Target, the ribosomal protein S18 acetylase RimI from Paenibacillus: MELELRLFDGNDILQCVDTFINVFNQDPWNDEWSTDTAYRYLIDFTNTPGFTGVVAVDGEEMIGFIFGASKHWWSGKEFFINEMCVSVQKQKTGVGSALMRFLIEKLESDEISNVTLLTDRGIPAEVFYKKNGFTEIDRLVFLNKNLS

Starting antibody Fv: VH: QVQLLESGGKLVKPGGSLRLSCAASGFTFRRNHMIWIRQAPGKGLEWISYISAFNGKTIYADSLMGRFTISRDNAKNSLYLQMNSLRTEDTAVYYCARRPVPGPYRRVYGNYLNHWGQGTLVTVSS VL: DIVMTQSPLSLPVTPGEPASISCRSSQSLLHSDLGNLLEWYLQKPGQSPQLLIYLASRRASGVPDRFSGSGSGTDFTLKISRVEAEDAGVYYCMQSLQSLRTFGGGTKVEIK

Predicted structure:
């Protein structure tokens, strides 16, 4: 494996779309993304003020990415991770950890003070993030209102 | 309050046909995948059919041997199961269930069936 | 198809005593991102099934803490620490790893 980690740029978007669909349209996710719907979903992040993306490439093949955006706070800048995706063939090979480490180093160089995200309780993704230095903010709730 | 109400179960002779309905209320029907599950008398549960909320994609258990067709009418908040060439082994209580389509922050993937109807009994007997 | 095997088929229990139900799958249900895609359902007499446990160990809303799920990969267990009369019924495990869901054969818990 010839792993390259670098910042996302606009020419990467279609490969990110393909990687995303291949991960999430399969079992057990069974999403129903088309190229158009996945493109609109991912491109919206890239058009967000403060956007930063990182990608992992093996040779010419996109194998993972992280998308997020920073916001200004009175005490500094904070970054929120919106989406993380690692190709099925490369899961459990350390690509996820490498992507996260690369992102964190980039954010530290940009003087970002905090990184936050949302994930489900009690799943391997939660363990992955905690191994990468994340801790739970247990005073917050996530609330939903259905407007349908 | 989520409600699912199956109807149309009755006594049918082998070789016959029957259409089951499931009326839905208390949630946005068009944003939910829908599922039929059956239970023969004194037996366990069998997942039998699924229909996508988005593209109408359908999945059937092999045990149905192509004899059943799942469909939905979003305007009527209704799920249907058309059963043809009925056999005695199709005798069962038929339940409908729903799975919400996940959103970005609700990637709790709808893998569990937390809302079931009360069931409708289909009896296939000569 | 993933075959789900439950044991025992029938489990008579004295009120207040613990109960343990085993479920085995023909292939691993462990997903690298999501964990163990295994659910437990209870069907009380005369009722439709209700969800008890998802992701092998997470209690659904309103499920008492005397119910606990454990296990990983291919071997899973549902435990009831102190069985109550209302716990009588048939317990089913179900895999949710594949689009074609499959249930275990059920375990009938009877209160003696």
């Amino acid at each position: 494996m010839e792993l390259e980690l670098r910042l996302f740029d606009g020419n990467d978007i279609l490969q990110c779309v393909d990687t995303f669909i291949n991960v999430f349209n399969q079992d057990p996710w069974n999403d129903e993304w088309s190229t158009d719907t996945a493109y609109r979903y991912l491109i919206d992040f890239t058009n967000t003020p403060g956007f930063t993306g990182v990608v992992a490439v093996d040779g010419e093949e996109m194998i993972g990415f992280i998308f997020g955006a920073s916001k200004h706070w009175w005490s500094g800048k904070e970054f929120f991770i919106n989406e993380m995706c690692v190709s099925v063939q490369k899961q459990k090979t350390g690509v996820g950890s490498a992507l996260m480490r690369f992102l964190i180093e980039k954010l530290e160089s940009d003087e970002i003070s905090n990184v936050t995200l949302l994930t489900d309780r009690g799943i391997p993704a939660e363990v992955f993030y905690k191994k990468n230095g994340f801790t739970e903010i247990d005073r917050l709730v996530f609330l939903n209102k259905n407007l349908s | 309050q989520v409600q699912l109400l199956e109807s149309g179960g009755k006594l049918v002779k082998p070789g016959g046909s029957l259409r089951l309905s499931c009326a839905a209320s208390g949630f946005t029907f068009r944003r939910n995948h829908m599922i039929w599950i059956r239970q023969a008398p004194g037996k366990g549960l069998e997942w039998i059919s699924y229909i996508s909320a988005f593209n109408g994609k359908t999945i059937y258990a092999d045990s149905l041997m192509g004899r059943f067709t799942i469909s939905r009418d979003n305007a009527k908040n209704s799920l249907y199961l058309q059963m043809n060439s009925l056999r005695t082994e199709d005798t069962a209580v038929y339940y409908c269930a729903r799975r919400p389509v996940p959103g970005p922050y609700r990637r709790v993937y709808g893998n569990y069936l937390n809302h079931w109807g009360q069931g409708t009994l289909v009896t296939v007997s000569s | 198809d993933i075959v789900m095997t439950q044991s025992p088929l029938s489990l008579p229990v004295t009120p207040g005593e613990p109960a343990s139900i085993s479920c085995r799958s023909s292939q691993s249900l462990l997903h690298s991102d999501l964990g163990n895609l295994l659910e437990w359902y209870l069907q009380k007499p005369g009722q439709s099934p209700q969800l008890l446990i998802y992701l092998a160990s997470r209690r659904a809303s309103g499920v008492p803490d005397r119910f606990s799920g454990s296990g990983s990969g291919t071997d899973f267990t549902l435990k009831i620490s102190r069985v109550e009369a209302e716990d009588a019924g048939v317990y089913y495990c179900m895999q949710s790893l594949q689009s074609l869901r499959t249930f275990g054969g059920g375990t009938k818990v009877e209160i003696k």

The site centred on a target loop running from D27 to E32, in which P28 and W29 lay among polar and acidic residues. It also took in the stretch from D120 to A125, the Q91–K92 loop and the strand residues F80 and N82. All structures and changes in binding below were predicted, and none was measured.

Binder residues are labelled VH or VL and numbered sequentially along each chain; unlabelled residues are the target's. Each trial was compared with the incumbent, the best design up to that point. The first incumbent was the starting Fv, which could not be placed reliably on the target.

## Trial 1: VL 34 and 96

Given L to Q at position 34 and S to A at position 96 of VL, predicted binding dropped. These substitutions made CDR-L1 more polar and removed a hydroxyl from CDR-L3. Neither design had a dependable pose, so contacts could not explain the loss. The starting Fv stayed.

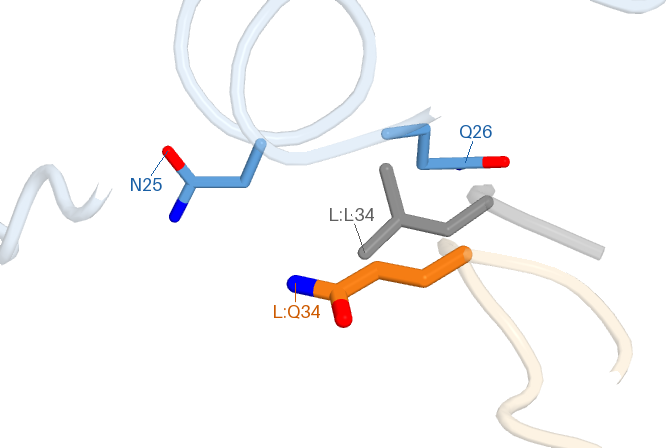
VL L to Q at position 34, with the old binder laid onto the new pose, shows the old side chain in gray, the new in orange and target N25 and Q26 in blue. The close-ups each come from a single predicted structure, whose polar contacts are dashed; the text goes by what most predictions agree on, which may be fewer bonds.

## Trial 2: VL 37

Under L to G at position 37 of VL, the modelled interface became weaker. Glycine removes a hydrophobic side chain and may have loosened CDR-L1, but the pose remained too uncertain to tell. The leucine was retained.

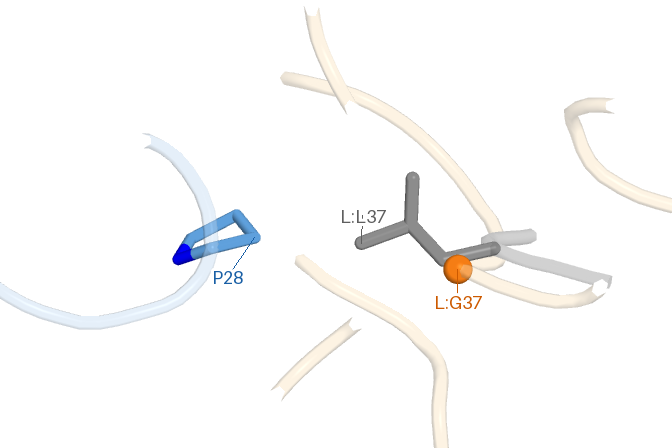
VL L to G at position 37 is shown with target P28.

## Trial 3: VL 33

Applied to the incumbent, D to E at position 33 of VL was predicted to favor binding. A credible pose now emerged, with this CDR-L1 glutamate resting against W29 and A125 and making a backbone-to-backbone hydrogen bond with A125. The extra methylene may have helped the packing, although aspartate offers the same backbone groups and the earlier pose allowed no comparison. This design became the incumbent.

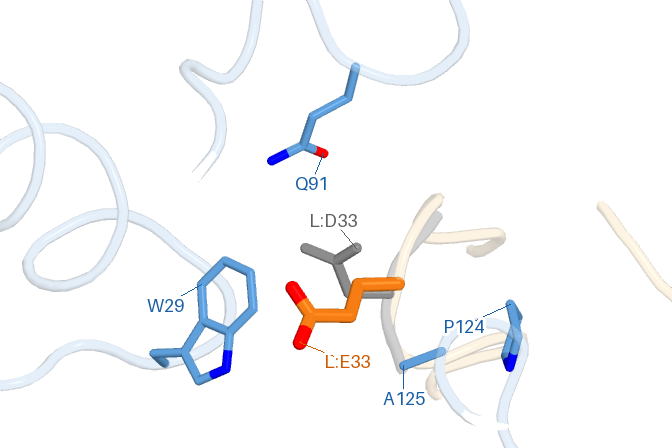
VL D to E at position 33 is shown with target W29, Q91, P124 and A125.

## Trial 4: VH 54

Given F to I at position 54 of VH, predicted binding stayed level. The CDR-H2 phenylalanine had only grazed E32, whereas isoleucine sat against it. Neither hydrophobic side chain complements a carboxylate, which may be why closer contact gained nothing. The incumbent stood.

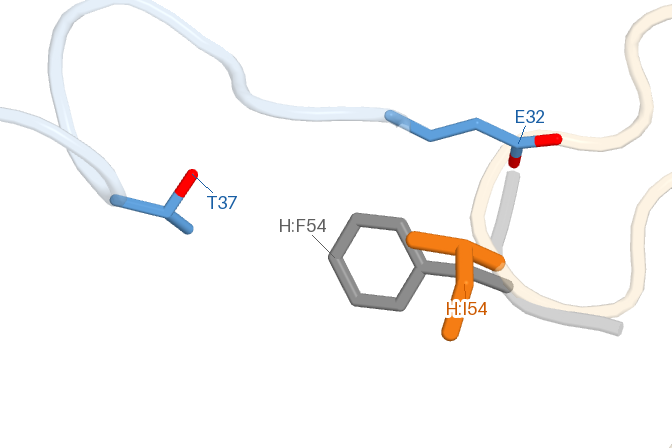
VH F to I at position 54 is shown with target E32 and T37.

## Trial 5: VH 52 and VL 99

Under S to A at position 52 of VH and S to R at position 99 of VL, the computed interface became stronger. In CDR-H2, alanine traded the serine's hydrogen bond to E32 for packing, while VH H33 and the backbone of VH A53 gained hydrogen bonds to that glutamate. In CDR-L3, arginine kept a backbone hydrogen bond to D27, bonded to the N25 backbone and lay against N30. A long, positive hydrogen-bond donor plausibly suited this acidic loop, but the credit could not be divided. Both substitutions were carried forward.

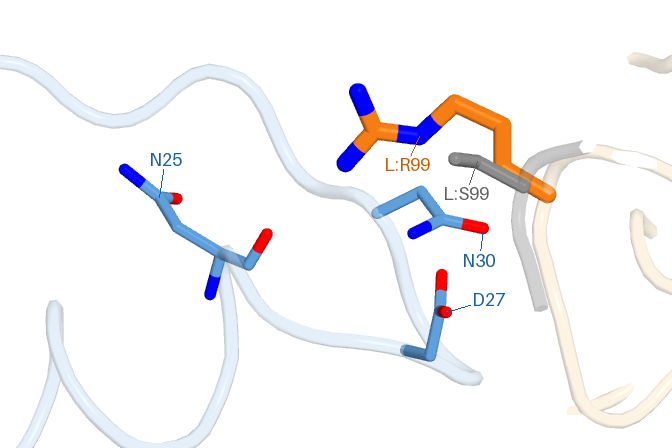
VL S to R at position 99 is shown with target N25, D27 and N30.

## Trial 6: VL 35

Applied to the incumbent, G to R at position 35 of VL strongly disfavored predicted binding. The CDR-L1 glycine had just brushed P124, and with arginine the pose became unreliable. There may have been no room for a large side chain, or the loop may have needed glycine's backbone freedom. The glycine stayed.

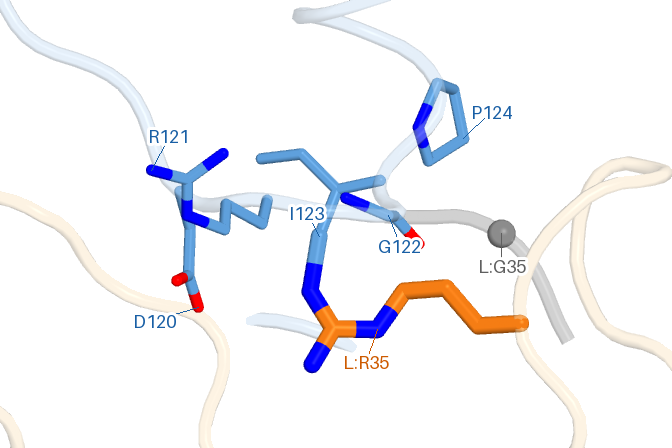
VL G to R at position 35 is shown with target D120 through P124.

## Trial 7: VH 28 and VL 31

Given T to E at position 28 of VH and H to I at position 31 of VL, predicted binding dropped sharply. In CDR-H1, glutamate turned faint contacts with N146 and S148 into packing and hydrogen bonds. In CDR-L1, histidine had lain against P28 and W29, but isoleucine held only P28. VH R99 also lost its hydrogen bond to N30, and VH H33 its packing with E32. New contacts formed with D27, P28 and E32, but perhaps none could replace the flat ring beside the tryptophan. The pair was discarded.

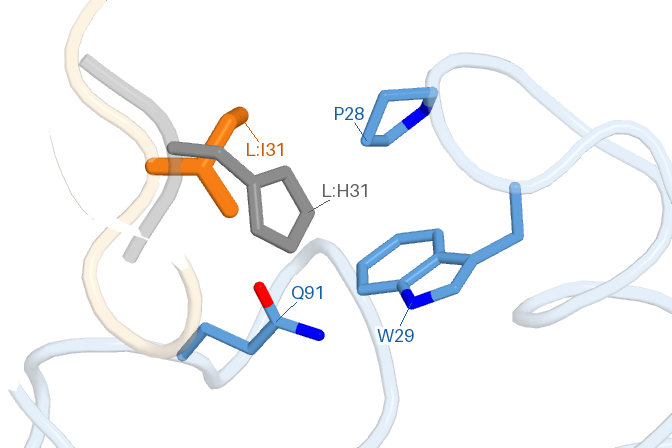
VL H to I at position 31 is shown with target P28, W29 and Q91.

## Trial 8: VL 34 and 97

Under L to V at position 34 and L to A at position 97 of VL, the modelled interface became weaker. Valine preserved the contacts with P28 and W29, while alanine in CDR-L3 gave up a light touch on P28. VH R99 lost hydrogen bonds to N30 and the P28 backbone. Shortening both side chains may have let the target loop settle less snugly. Both leucines stayed.

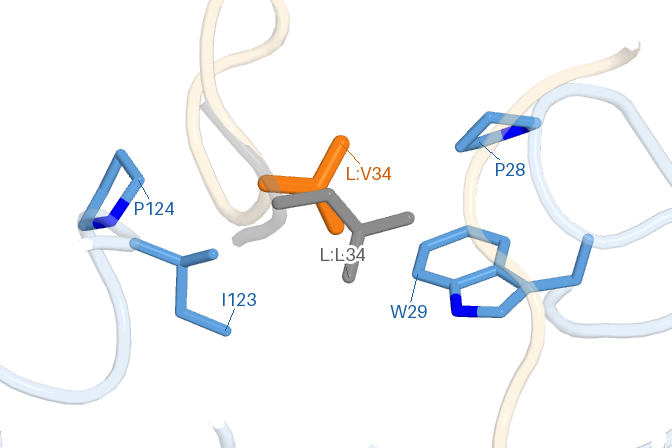
VL L to V at position 34 is shown with target P28, W29, I123 and P124.

## Trial 9: VH 52 and 111

Applied to the incumbent, A to T at position 52 and N to G at position 111 of VH were together predicted to be binding-neutral. Threonine restored a hydrogen bond to E32, but VH H33 and VH F54 lost contacts with that residue. Glycine in CDR-H3 gave up a marginal contact with P28, while VH P104 settled against Y41. Gains and losses apparently cancelled, and the incumbent stood.

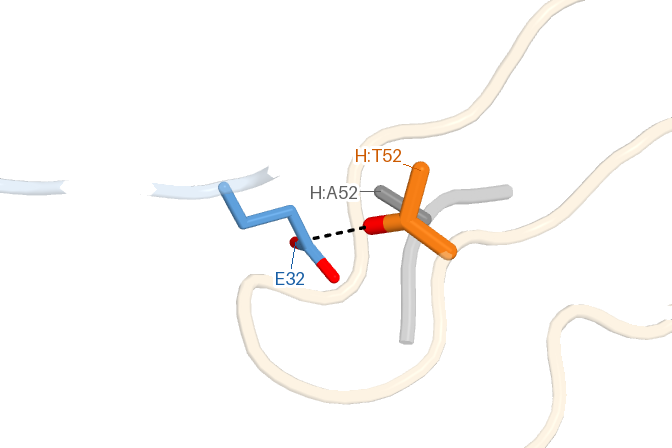
VH A to T at position 52 is shown with target E32.

## Trial 10: VL 37 and 97

Given L to A at position 37 and L to F at position 97 of VL, predicted binding fell steeply. VL L37 had rested on P28, and VL L97 had skimmed D27 and P28; afterwards there was no trustworthy pose. Lost packing against the proline would agree with trial 2, though the bulky phenylalanine could also have interfered. Neither was kept.

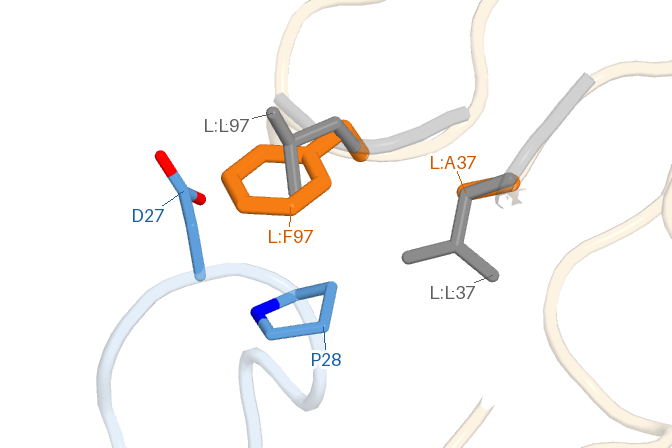
VL L to F at position 97 and L to A at position 37 are shown with target D27 and P28.

## Trial 11: VL 32

Under S to Q at position 32 of VL, the computed interface became neither stronger nor weaker. Serine had hydrogen-bonded to Q91 and touched K92. Glutamine lay against both and bonded to the K92 backbone instead, while VH R99 lost its bond to N30. This part of CDR-L1 seemed to accept either polar side chain. The serine stayed.

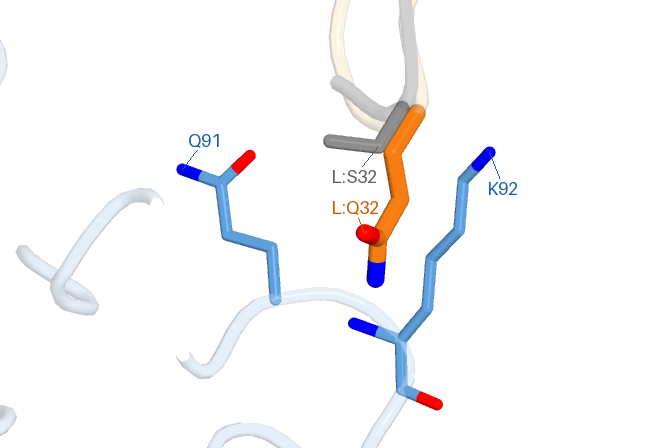
VL S to Q at position 32 is shown with target Q91 and K92.

## Trial 12: VL 34 and 99

Applied to the incumbent, L to P at position 34 and R to Y at position 99 of VL strongly disfavored predicted binding. Proline reduced the packing on P28 and W29 to glancing contact, and its ring may have distorted CDR-L1. Tyrosine kept the D27 and N30 contacts but lacked the positive charge and the bond to the N25 backbone. VH R99 also lost its bond to N30. Either substitution could have been costly, and both were dropped.

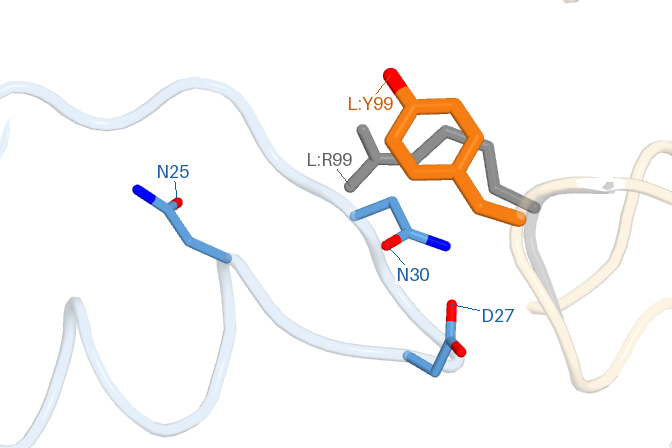
VL R to Y at position 99 is shown with target N25, D27 and N30.

## Trial 13: VH 55 and VL 33

Given N to R at position 55 of VH and E to N at position 33 of VL, predicted binding stayed level. The CDR-H2 arginine kept the contacts with E32 and added a hydrogen bond to the backbone of target W33, while VH H33 lost its bond to E32. Asparagine no longer lay against A125 but retained the backbone bond and the W29 contact. Unless the substitutions offset each other, VL 33 required neither glutamate's charge nor its length. The incumbent stood.

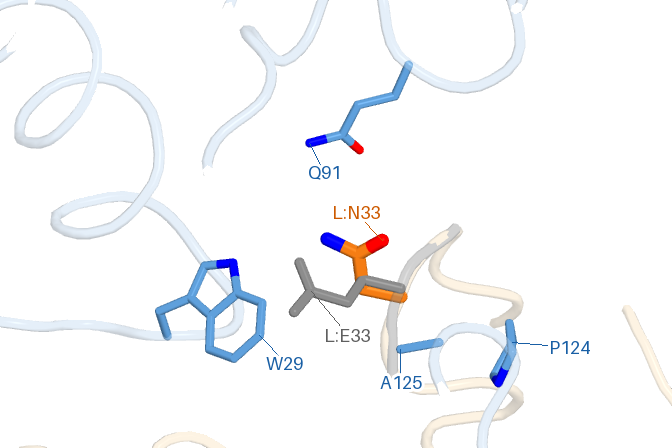
VL E to N at position 33 is shown with target W29, Q91, P124 and A125.

## Trial 14: VH 33

Under H to R at position 33 of VH, the modelled interface became stronger. The CDR-H1 histidine had touched and hydrogen-bonded to E32; arginine bonded instead to the backbone of W29 and N30. VH T28 gained a hydrogen bond to S148, and VH R99 lost one to the P28 backbone. Arginine's reach and charge probably suited the carbonyls of this acidic loop. This design became the incumbent.

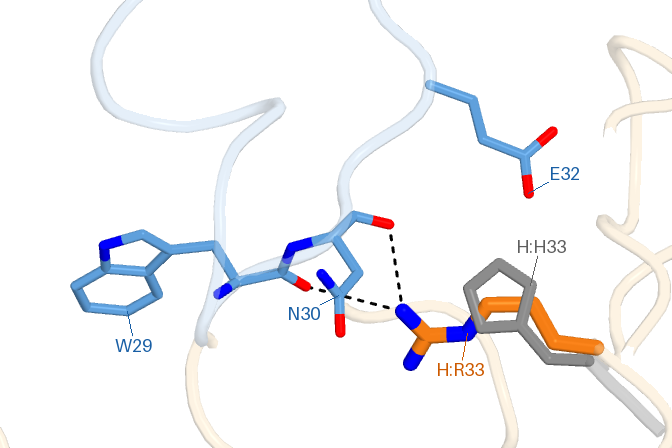
VH H to R at position 33 is shown with target W29, N30 and E32.

## Trial 15: VH 104 and VL 55

Applied to the incumbent, P to R at position 104 of VH and L to F at position 55 of VL were predicted to disfavor binding. Arginine exchanged a slight contact with Y41 for packing against F45, and the CDR-L2 phenylalanine pressed closer to I123. VH R33 gained a salt bridge with E32 but lost its bond to W29; VL R99 bonded to N30, and VH T28 left S148. These mixed changes gave no clear explanation, although proline may have helped shape CDR-H3. The pair was discarded.

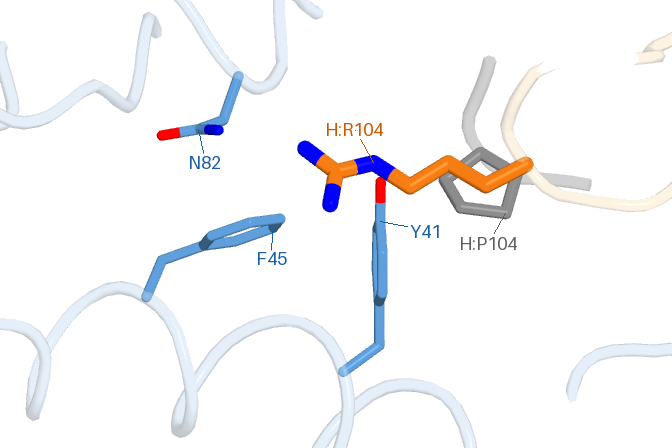
VH P to R at position 104 is shown with target Y41, F45 and N82.

## Trial 16: VH 108 and 111

Given V to L at position 108 and N to R at position 111 of VH, predicted binding rose. Leucine, like valine, rested against D120. Arginine converted a faint contact with P28 into a hydrogen bond to its backbone. Meanwhile VH R33 lost its bonds to W29 and N30, and VH T28 its packing with S148. CDR-H3 may have fitted better overall, but the contacts explained the gain only partly, and neither substitution was tested alone. Both were carried forward.

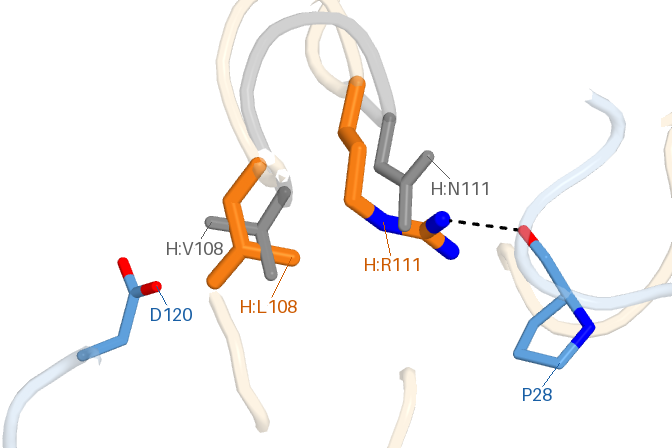
VH V to L at position 108 and N to R at position 111 are shown with target P28 and D120.

## Trial 17: VH 52 and 107

Under A to I at position 52 and R to F at position 107 of VH, the computed interface became much weaker. Isoleucine still touched E32, but VH N55 lost its hold there. The CDR-H3 arginine had lain against F24 and W29 and formed a salt bridge with D31; phenylalanine met D120 instead, and VH Y105 lost contact with F80. New contacts from VH R33 and VH R111 did not compensate. Losing a cation that served both aromatic and acidic partners was a likely cause, though crowding by isoleucine may have contributed. The incumbent stood.

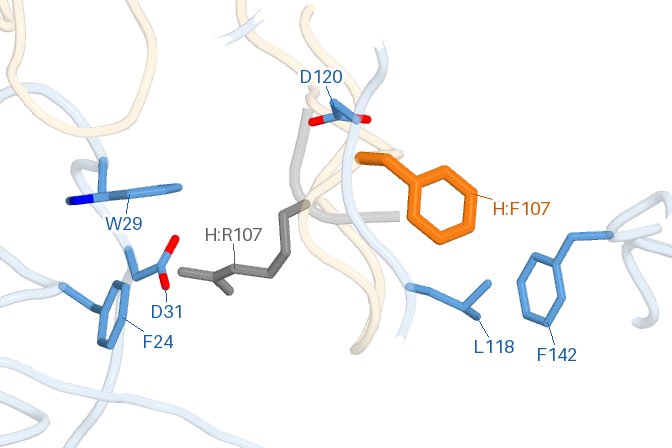
VH R to F at position 107 is shown with target F24, W29, D31, L118, D120 and F142.

## The resulting design

The best design came from trial 16, with a confident modelled interface and far better predicted binding than the start. In VH it carried H to R at position 33, S to A at position 52, V to L at position 108 and N to R at position 111. In VL it carried D to E at position 33 and S to R at position 99.

Final sequence: VH: QVQLLESGGKLVKPGGSLRLSCAASGFTFRRNRMIWIRQAPGKGLEWISYIAAFNGKTIYADSLMGRFTISRDNAKNSLYLQMNSLRTEDTAVYYCARRPVPGPYRRLYGRYLNHWGQGTLVTVSS VL: DIVMTQSPLSLPVTPGEPASISCRSSQSLLHSELGNLLEWYLQKPGQSPQLLIYLASRRASGVPDRFSGSGSGTDFTLKISRVEAEDAGVYYCMQSLQRLRTFGGGTKVEIK

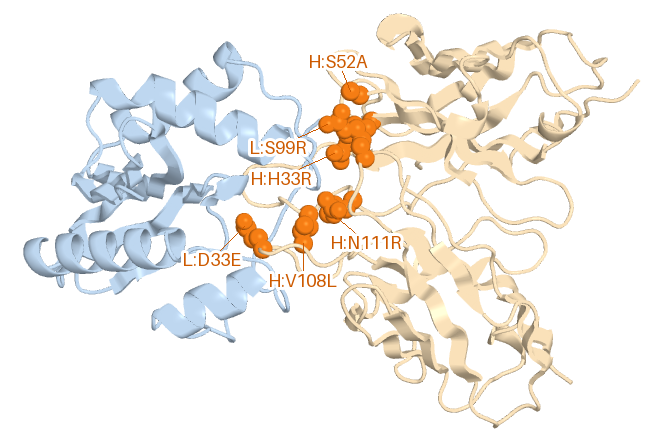
The final complex is shown with the target in pale blue, the binder in pale orange and side chains that differ from the start as orange spheres.

## What this target wants

The predictions favored a snug cover over P28 and W29, supplied by histidine at VL 31, leucines at VL 34 and 37, and VL E33, whose backbone also bonded to A125. Around the same acidic loop they favored arginines: VH R107 against F24, W29 and D31, and VL R99 and VH R111 donating hydrogen bonds to the target backbone. Arginine was also preferred at VH 33, although its direct contacts did not persist in the final model.

CDR-H2 held E32 through packing and backbone hydrogen bonds, with some latitude in side chains at VH 52, 54 and 55. The aromatic VH Y105 covered F80, L118 and F142 and bonded to N82, though it was never varied. At the margins, VL R58 held R121, and either serine or glutamine served at VL 32.

The predictions argued against arginine in place of VL G35 and against stripping the side chain from VL 37. With less certainty, because the substitutions came in pairs, they also disfavored replacing VL H31, VL L34, VL L97 or VH P104, and putting aromatics in place of VH R107 or VL R99. Extra peripheral contacts did not improve predicted binding when the hold on the central loop loosened.